# Side-chain substitutions in a minibinder against a DUF2267 protein

A lone tryptophan stands out in this largely helical site, where nonpolar residues and glycines mix with charged side chains. The target is a DUF2267 domain-containing protein from Bacillales, possibly just one domain of it, and the binder is an 89-residue minibinder. All structures and binding effects here are computed and, however plausible, remain unmeasured.

Target sequence: MQEMDKKQITPVELAAGMMQATMRSIENGWDTLKPVLTAYLSEPVLTEAKEDELIREIYLAALALEIYCIPTAFETNIAQQVSKGMGTVMASEALSAHQLSEPIRLHYLPQFEAVNEEGADPADMALRLVHEAVRILYDRLALPLKPADPVNSLLWAKLFPFVVSIVGKWPIFAAKFEVAESGQEQERQ

Starting binder: NEELVKLLDEILYEAVEIYGEENFDEKVWEILDKNIDNDRVRFEAFKLVSSVKSFPSFFDDDDDPEDREEDIKIYMEFVLPMAKVILNR

In silico complex, binder last:
Amino acid sequence: MQEMDKKQITPVELAAGMMQATMRSIENGWDTLKPVLTAYLSEPVLTEAKEDELIREIYLAALALEIYCIPTAFETNIAQQVSKGMGTVMASEALSAHQLSEPIRLHYLPQFEAVNEEGADPADMALRLVHEAVRILYDRLALPLKPADPVNSLLWAKLFPFVVSIVGKWPIFAAKFEVAESGQEQERQ
Amino acid sequence: NEELVKLLDEILYEAVEIYGEENFDEKVWEILDKNIDNDRVRFEAFKLVSSVKSFPSFFDDDDDPEDREEDIKIYMEFVLPMAKVILNR
């Protein structure tokens, strides 16, 4: 492995960076997802408001999974700091707190915990969690496909790998950054 | 099957080099179709390998090629175990 030092970053900075990278990925991939998603909504034209709703719902699913997977990407103490950082970033905007943290806490995280309680090897668990995130997204969007069998659709074929690629940013971030509160590691708090 | 796992690892690296090419999905599907008999398993494997296509939207345009290659390597270490689970179903 490289002998070079990682860049230092605070938990809040890392959380904000991850959330921004997630939105950028959705925005960059939207031209590919939009026509497939539109075909499933049976609407001939998407309004700007509907398009924003769809993007927000995909963002919610991705964020929920990213939050749930923080402990798998970081050591326990660092994972706790990053999780608090995510909460801080979401809470810093009143609309974001209402539109992001509540749906994640109420609709996604309990279902992820239920899946996790079934037990599985880590890689199998990751597959199950991504599957559950997309299932919940389908339910929230009222898509015509049954939540229990989303894998049989072209939309699933596009969403599943997209969500996997978004969650996969955590290992990259963990490899590139050393998480520390500003200045505390070297000055003693 | 360890041989299939090695093949998927090679496909993932090759997919990184050809991402964005017009026939990416066809090339990946042909390799999987030849090597995996179970329709459900083959389709699930295809979906995971296809996740590489979404990876470039994560890149910062400022990154040099060596940094991008390292990021992809880290990402593949995240994805490959999931592919192994699918192969063993």

The binder engages the target through helices 3 and 4 and adjoining loops. Each design applies substitutions to the incumbent, the best binder so far, and is compared with it.

## 1. F78->R

With F78->R, predicted binding is far weaker. In binder helix 4, F78 lies against target V167, G168 and P171, whereas the arginine variant yields no reliable complex. This nonpolar patch probably cannot compensate for burying a charge.

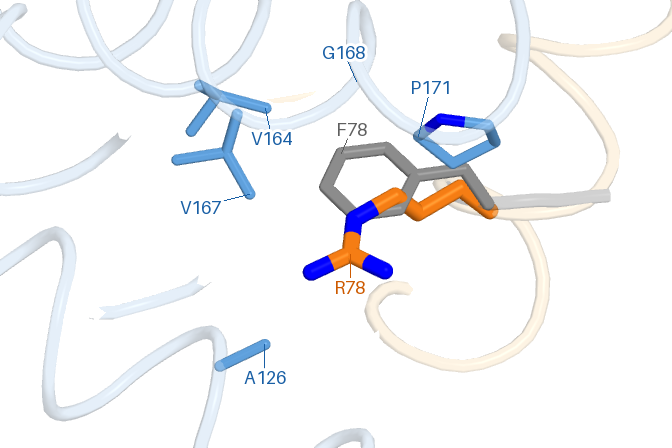
Close-up of F78->R near target V167, G168 and P171, with the old side chain gray, the new one orange and target residues blue. Throughout, dashed lines are the polar contacts of just the one model drawn; the text counts only contacts that most of the models share.

## 2. F78->L

F78->L is expected to hurt. Leucine only grazes target V167 and G168 and misses P171, and binder R89 loses its salt bridge to target D124. Hydrophobicity alone seems insufficient: glycine leaves room that a broad ring may fill better.

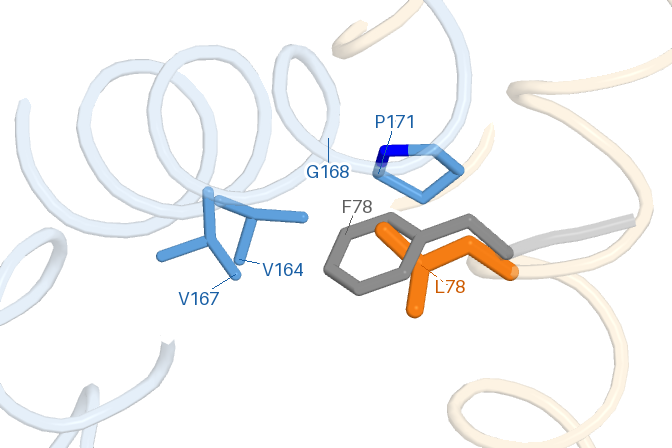
F78->L beside target V164, V167, G168 and P171.

## 3. F78->R/M82->F

By the model, F78->R/M82->F is much less likely to bind. Binder M82, also in helix 4, ordinarily meets target A126, L127 and V164, but no credible arrangement emerges here. Arginine alone has the same effect, so the new phenylalanine cannot be judged.

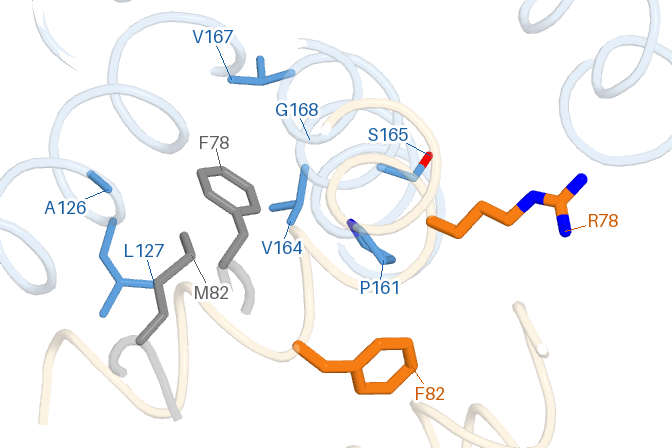
F78->R/M82->F laid onto the earlier pose, near target L127, V164 and V167.

## 4. I11->T/K47->M/S54->F/D67->E

I11->T/K47->M/S54->F/D67->E is computed to be favorable and becomes the incumbent. In binder helix 3, K47 meets only target A157, while methionine also reaches W156, F160 and P161. F54 extends the serine's contact with target F162 to G29 and P161. In helix 4, the longer E67 turns a glancing contact with target K176 into a salt bridge. Position 11, in helix 1, stays off the interface. Greater nonpolar coverage and charge pairing may both contribute, though no substitution is isolated.

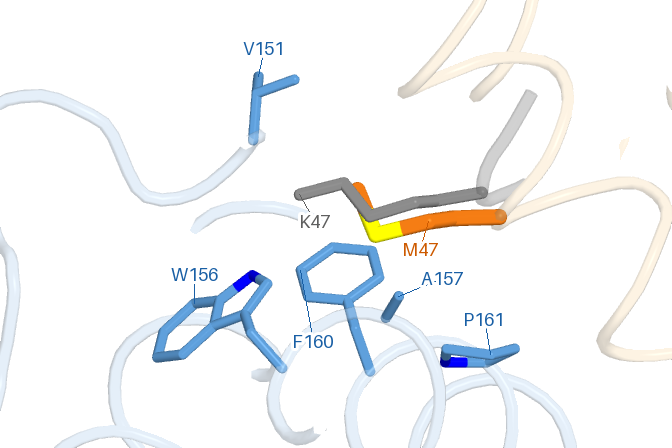
K47->M among target W156, A157, F160 and P161.

## 5. F55->E/D63->T

F55->E/D63->T is predicted to improve binding, and both substitutions are carried forward. Binder loop residue 55 trades nonpolar contact with target I172 for a salt bridge to K169. Loop residue 63 has no lasting target contact in either form. The charge pair is the more evident explanation, but the threonine may also matter.

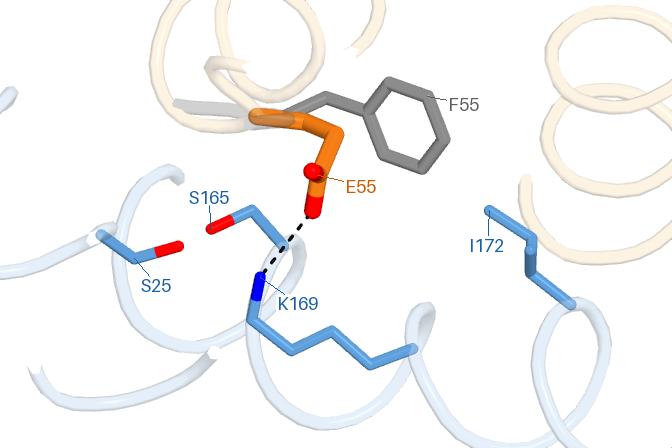
F55->E with target S165, K169 and I172.

## 6. F43->L/S51->T/F78->M/V79->P

F43->L/S51->T/F78->M/V79->P is computed to be highly unfavorable, and its placement is uncertain. In the incumbent, helix 3 residues F43 and S51 cover target V151/A157 and P161/V164, respectively, while V79 brushes V164. Removing the F78 ring and putting proline within helix 4 are both plausible causes.

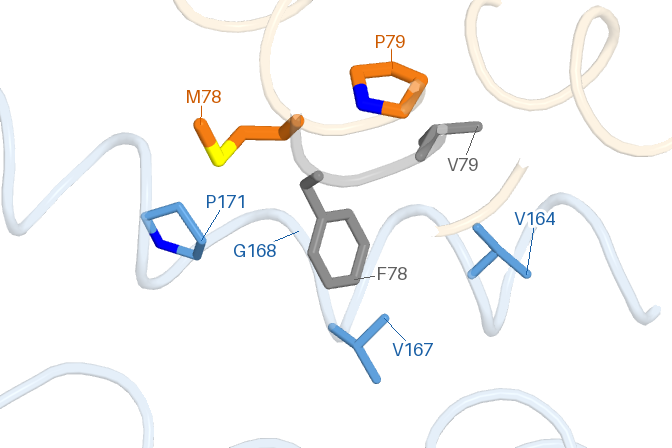
F78->M/V79->P near target V164, V167, G168 and P171.

## 7. I74->Y/M82->I

Predicted binding is much weaker for I74->Y/M82->I, which finds no dependable fit. In the incumbent's helix 4, I74 rests against target P171 and I172, and M82 spans A123, A126, L127 and V164. Tyrosine may be too bulky, or branched isoleucine may lack methionine's reach.

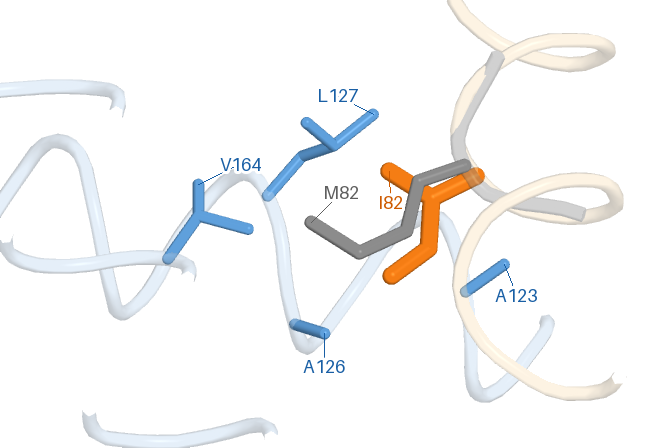
M82->I laid onto the earlier pose, with target A123, A126, L127 and V164.

## 8. M47->W/K53->L

M47->W/K53->L is expected to hurt. Tryptophan gains target V151 but gives up P161, and binder F43 loses A157. In helix 3, L53 removes a like-charge approach to target K158 and makes a backbone hydrogen bond to target N28. These apparent benefits may be outweighed by a rigid ring fitting less well than methionine.

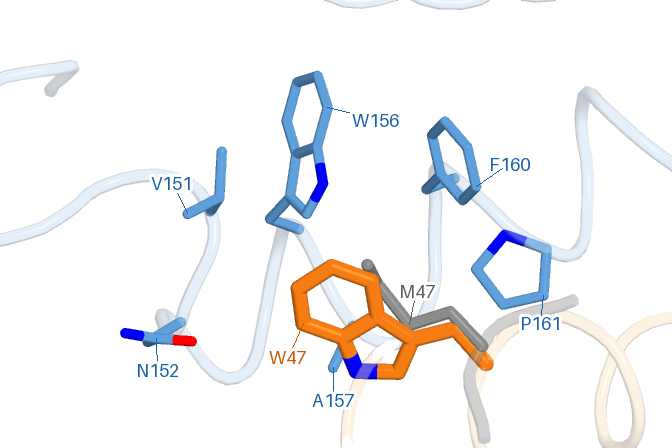
M47->W near target V151, W156, A157 and P161.

## 9. E55->L/Y75->N

E55->L/Y75->N is predicted to impair binding severely. Leucine forfeits the salt bridge to target K169. In helix 4, Y75 covers target S165, G168 and I172, which the shorter asparagine only skims. Binder S57 gains a hydrogen bond to target S25, apparently too little to offset these losses.

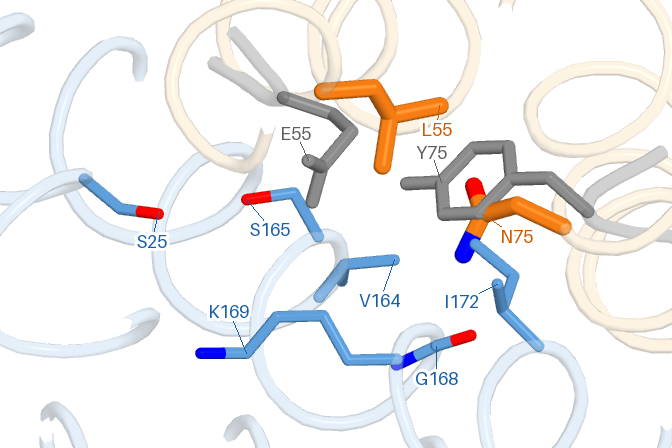
E55->L/Y75->N with target S165, G168, K169 and I172.

## 10. I86->L

I86->L leaves predicted binding essentially unchanged and is not retained. Both isomers contact target L127 from the end of binder helix 4, suggesting that branching matters little here.

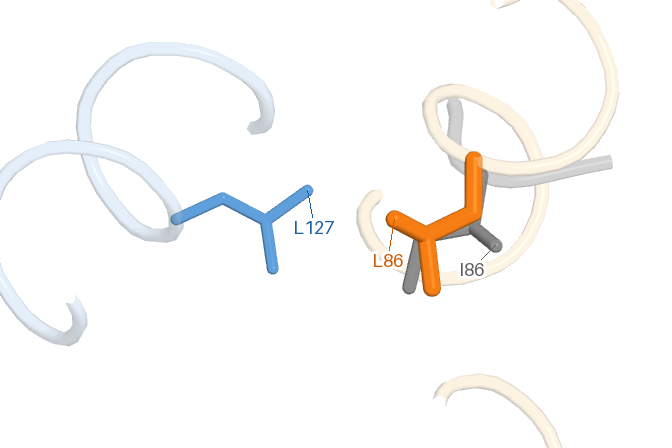
I86->L beside target L127.

## 11. F54->M/F58->R/E67->V/M82->I

The model makes F54->M/F58->R/E67->V/M82->I far less likely to bind and offers no trustworthy complex. The substitutions remove the F54 ring from target G29, T32, P161 and F162, the loop's F58 ring from I172, and the E67 charge from K176. M82->I recurs from design 7, but its share remains unknown.

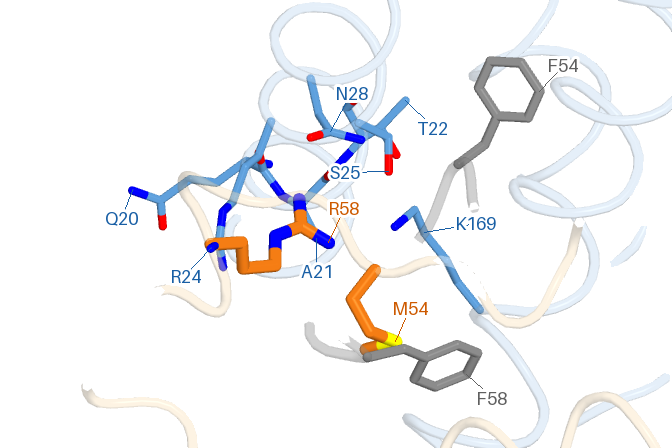
F54->M/F58->R laid onto the earlier pose, near target R24, S25, N28 and K169.

## 12. K53->N/I74->V/Y75->N/F78->L

For K53->N/I74->V/Y75->N/F78->L, predicted binding is far weaker. N53 ends the like-charge approach to target K158, and V74 keeps P171 and I172. However, N75 scarcely reaches G168, L78 retains only V167, and the salt bridge from binder E55 disappears. Losing both rings around target G168 probably dominates, consistent with designs 2 and 9.

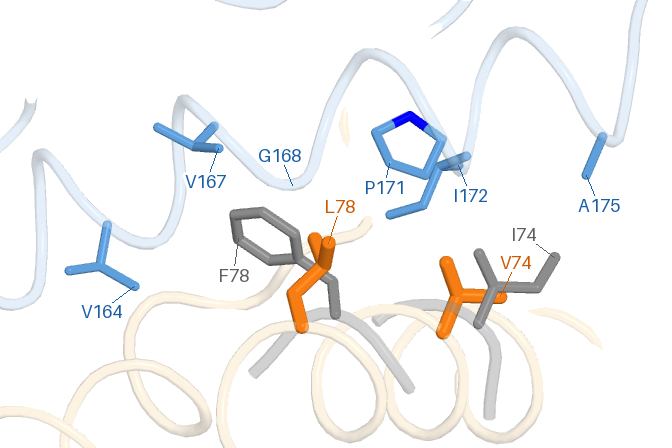
I74->V/F78->L near target V167, G168, P171 and I172.

## 13. E67->R/V85->Q

E67->R/V85->Q is expected to hurt greatly. Arginine replaces the salt bridge to target K176 with neighboring positive charges. In helix 4, Q85 keeps target A123 and D124 and hydrogen-bonds to D121, but loses valine's contact with L127. Both repulsion and reduced nonpolar contact could be responsible.

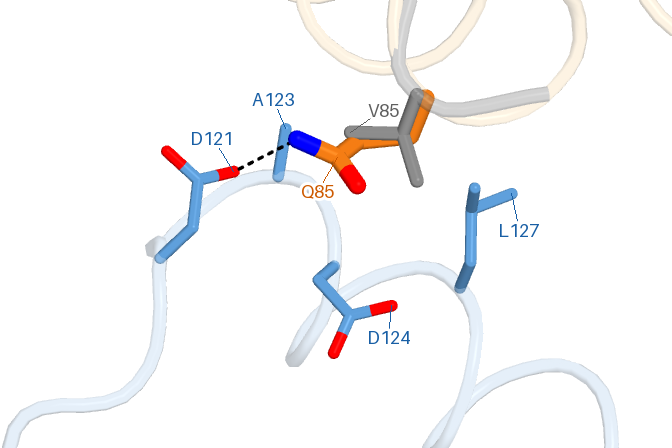
V85->Q with target D121, A123, D124 and L127.

## 14. E55->F/R89->K

E55->F/R89->K is computed to be strongly unfavorable. The restored phenylalanine lies along target S165, K169 and I172 but cannot form a salt bridge. At the binder's C-terminus, lysine fails to keep arginine's pairing with target D124, perhaps because it lacks the broad guanidinium group. Added packing seems a poor exchange for these charge pairs.

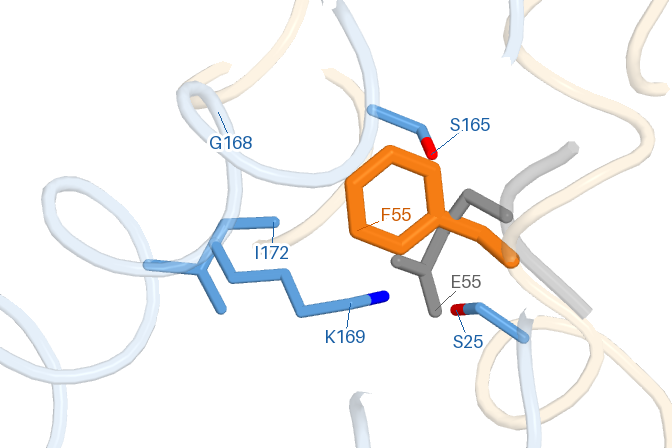
E55->F near target S165, K169 and I172.

## 15. M47->W/D71->Y

M47->W/D71->Y is predicted to impair binding sharply. This time tryptophan loses target W156. In helix 4, Y71 touches target I172 and K176 but lacks aspartate's salt bridge, and binder E67 loses its own. Leaving K176 without these acidic partners may explain why the decline exceeds that of design 8.

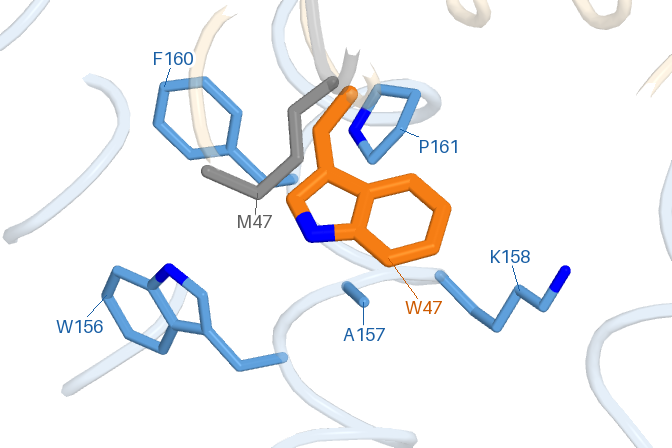
M47->W with target W156, A157, F160 and P161.

## 16. A83->V

With A83->V, predicted binding is stronger, and this design becomes the incumbent. Neither residue at this helix 4 position steadily contacts the target. Elsewhere, binder L48 gains target L127 and F160, while target K158 loses both a salt bridge with binder D25 and the nearby like charge of binder K53. The effect appears indirect, possibly through adjusted packing of the binder's helices.

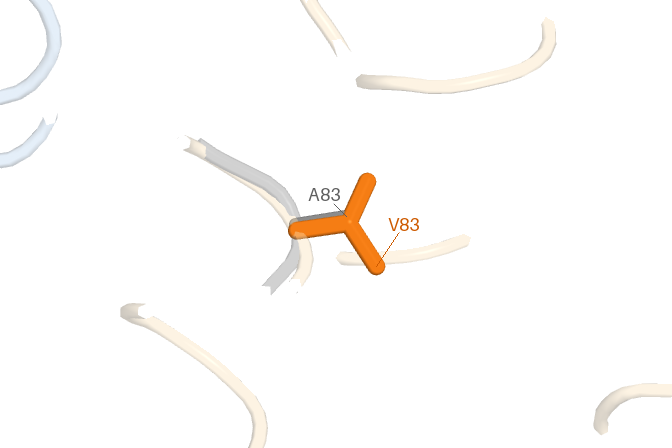
A83->V, with no target residue close enough to be drawn.

## 17. A15->L/F58->Y

A15->L/F58->Y is less likely to bind, by the model. Position 15, in helix 1, remains off the interface. Tyrosine loses phenylalanine's contact with target I172, and binder P56 loses target S25. The hydroxyl may disfavor this nonpolar contact, although an internal effect of L15 is possible.

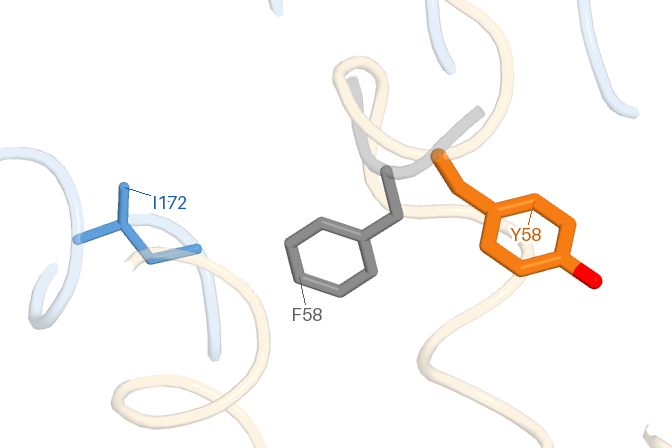
F58->Y beside target I172.

## 18. L48->V/F58->Y

L48->V/F58->Y is computed to be unfavorable. In helix 3, L48 reaches target L127, F160 and V164, whereas the shorter valine only brushes the first two. Y58 again leaves I172, now meeting target N28. Despite new hydrogen bonds elsewhere, the E55 salt bridge is lost, as are binder P56 contacts with target S25 and N28. Either substitution could account for the decline.

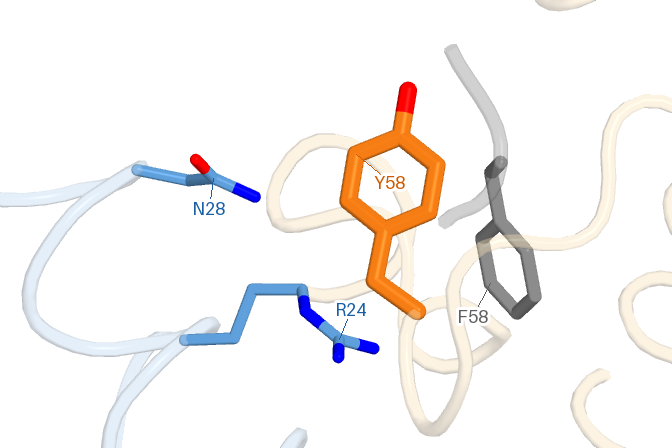
F58->Y near target R24 and N28, with the old binder laid onto the new pose.

## What the target asks of a binder

The best binder is design 16, carrying I11->T/K47->M/S54->F/F55->E/D63->T/D67->E/A83->V. Its predicted binding is far stronger than that of the starting binder, and its interface is modelled with confidence.

Final binder: NEELVKLLDETLYEAVEIYGEENFDEKVWEILDKNIDNDRVRFEAFMLVSSVKFEPSFFDDDTDPEEREEDIKIYMEFVLPMVKVILNR

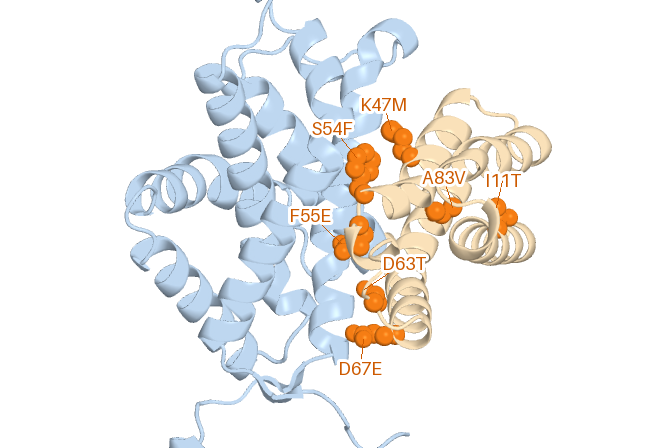
The final complex, with the target pale blue, the binder pale orange and side chains that differ from the start as orange spheres.

The predictions favor a nonpolar center bordered by complementary charges. The clearest preference is for binder F78 over target V167, G168 and P171. Evidence from combined substitutions supports aromatic Y75 beside target G168, F54 against F162 and F58 against I172. It also supports flexible M47 near target W156 and F160, and aliphatic L48, M82 and V85 around L127. Position 86 accepts either isoleucine or leucine, and valine is preferred to alanine at 83, off the interface.

Around this center, the model favors acidic binder residues at 55 for target K169 and at 67 and 71 for K176, with R89 pairing with target D124. The predictions argue against charge or a smaller side chain at 78 and, less directly, against asparagine at 75, tryptophan at 47, tyrosine at 58, proline within helix 4, and trading these salt bridges for nonpolar contact.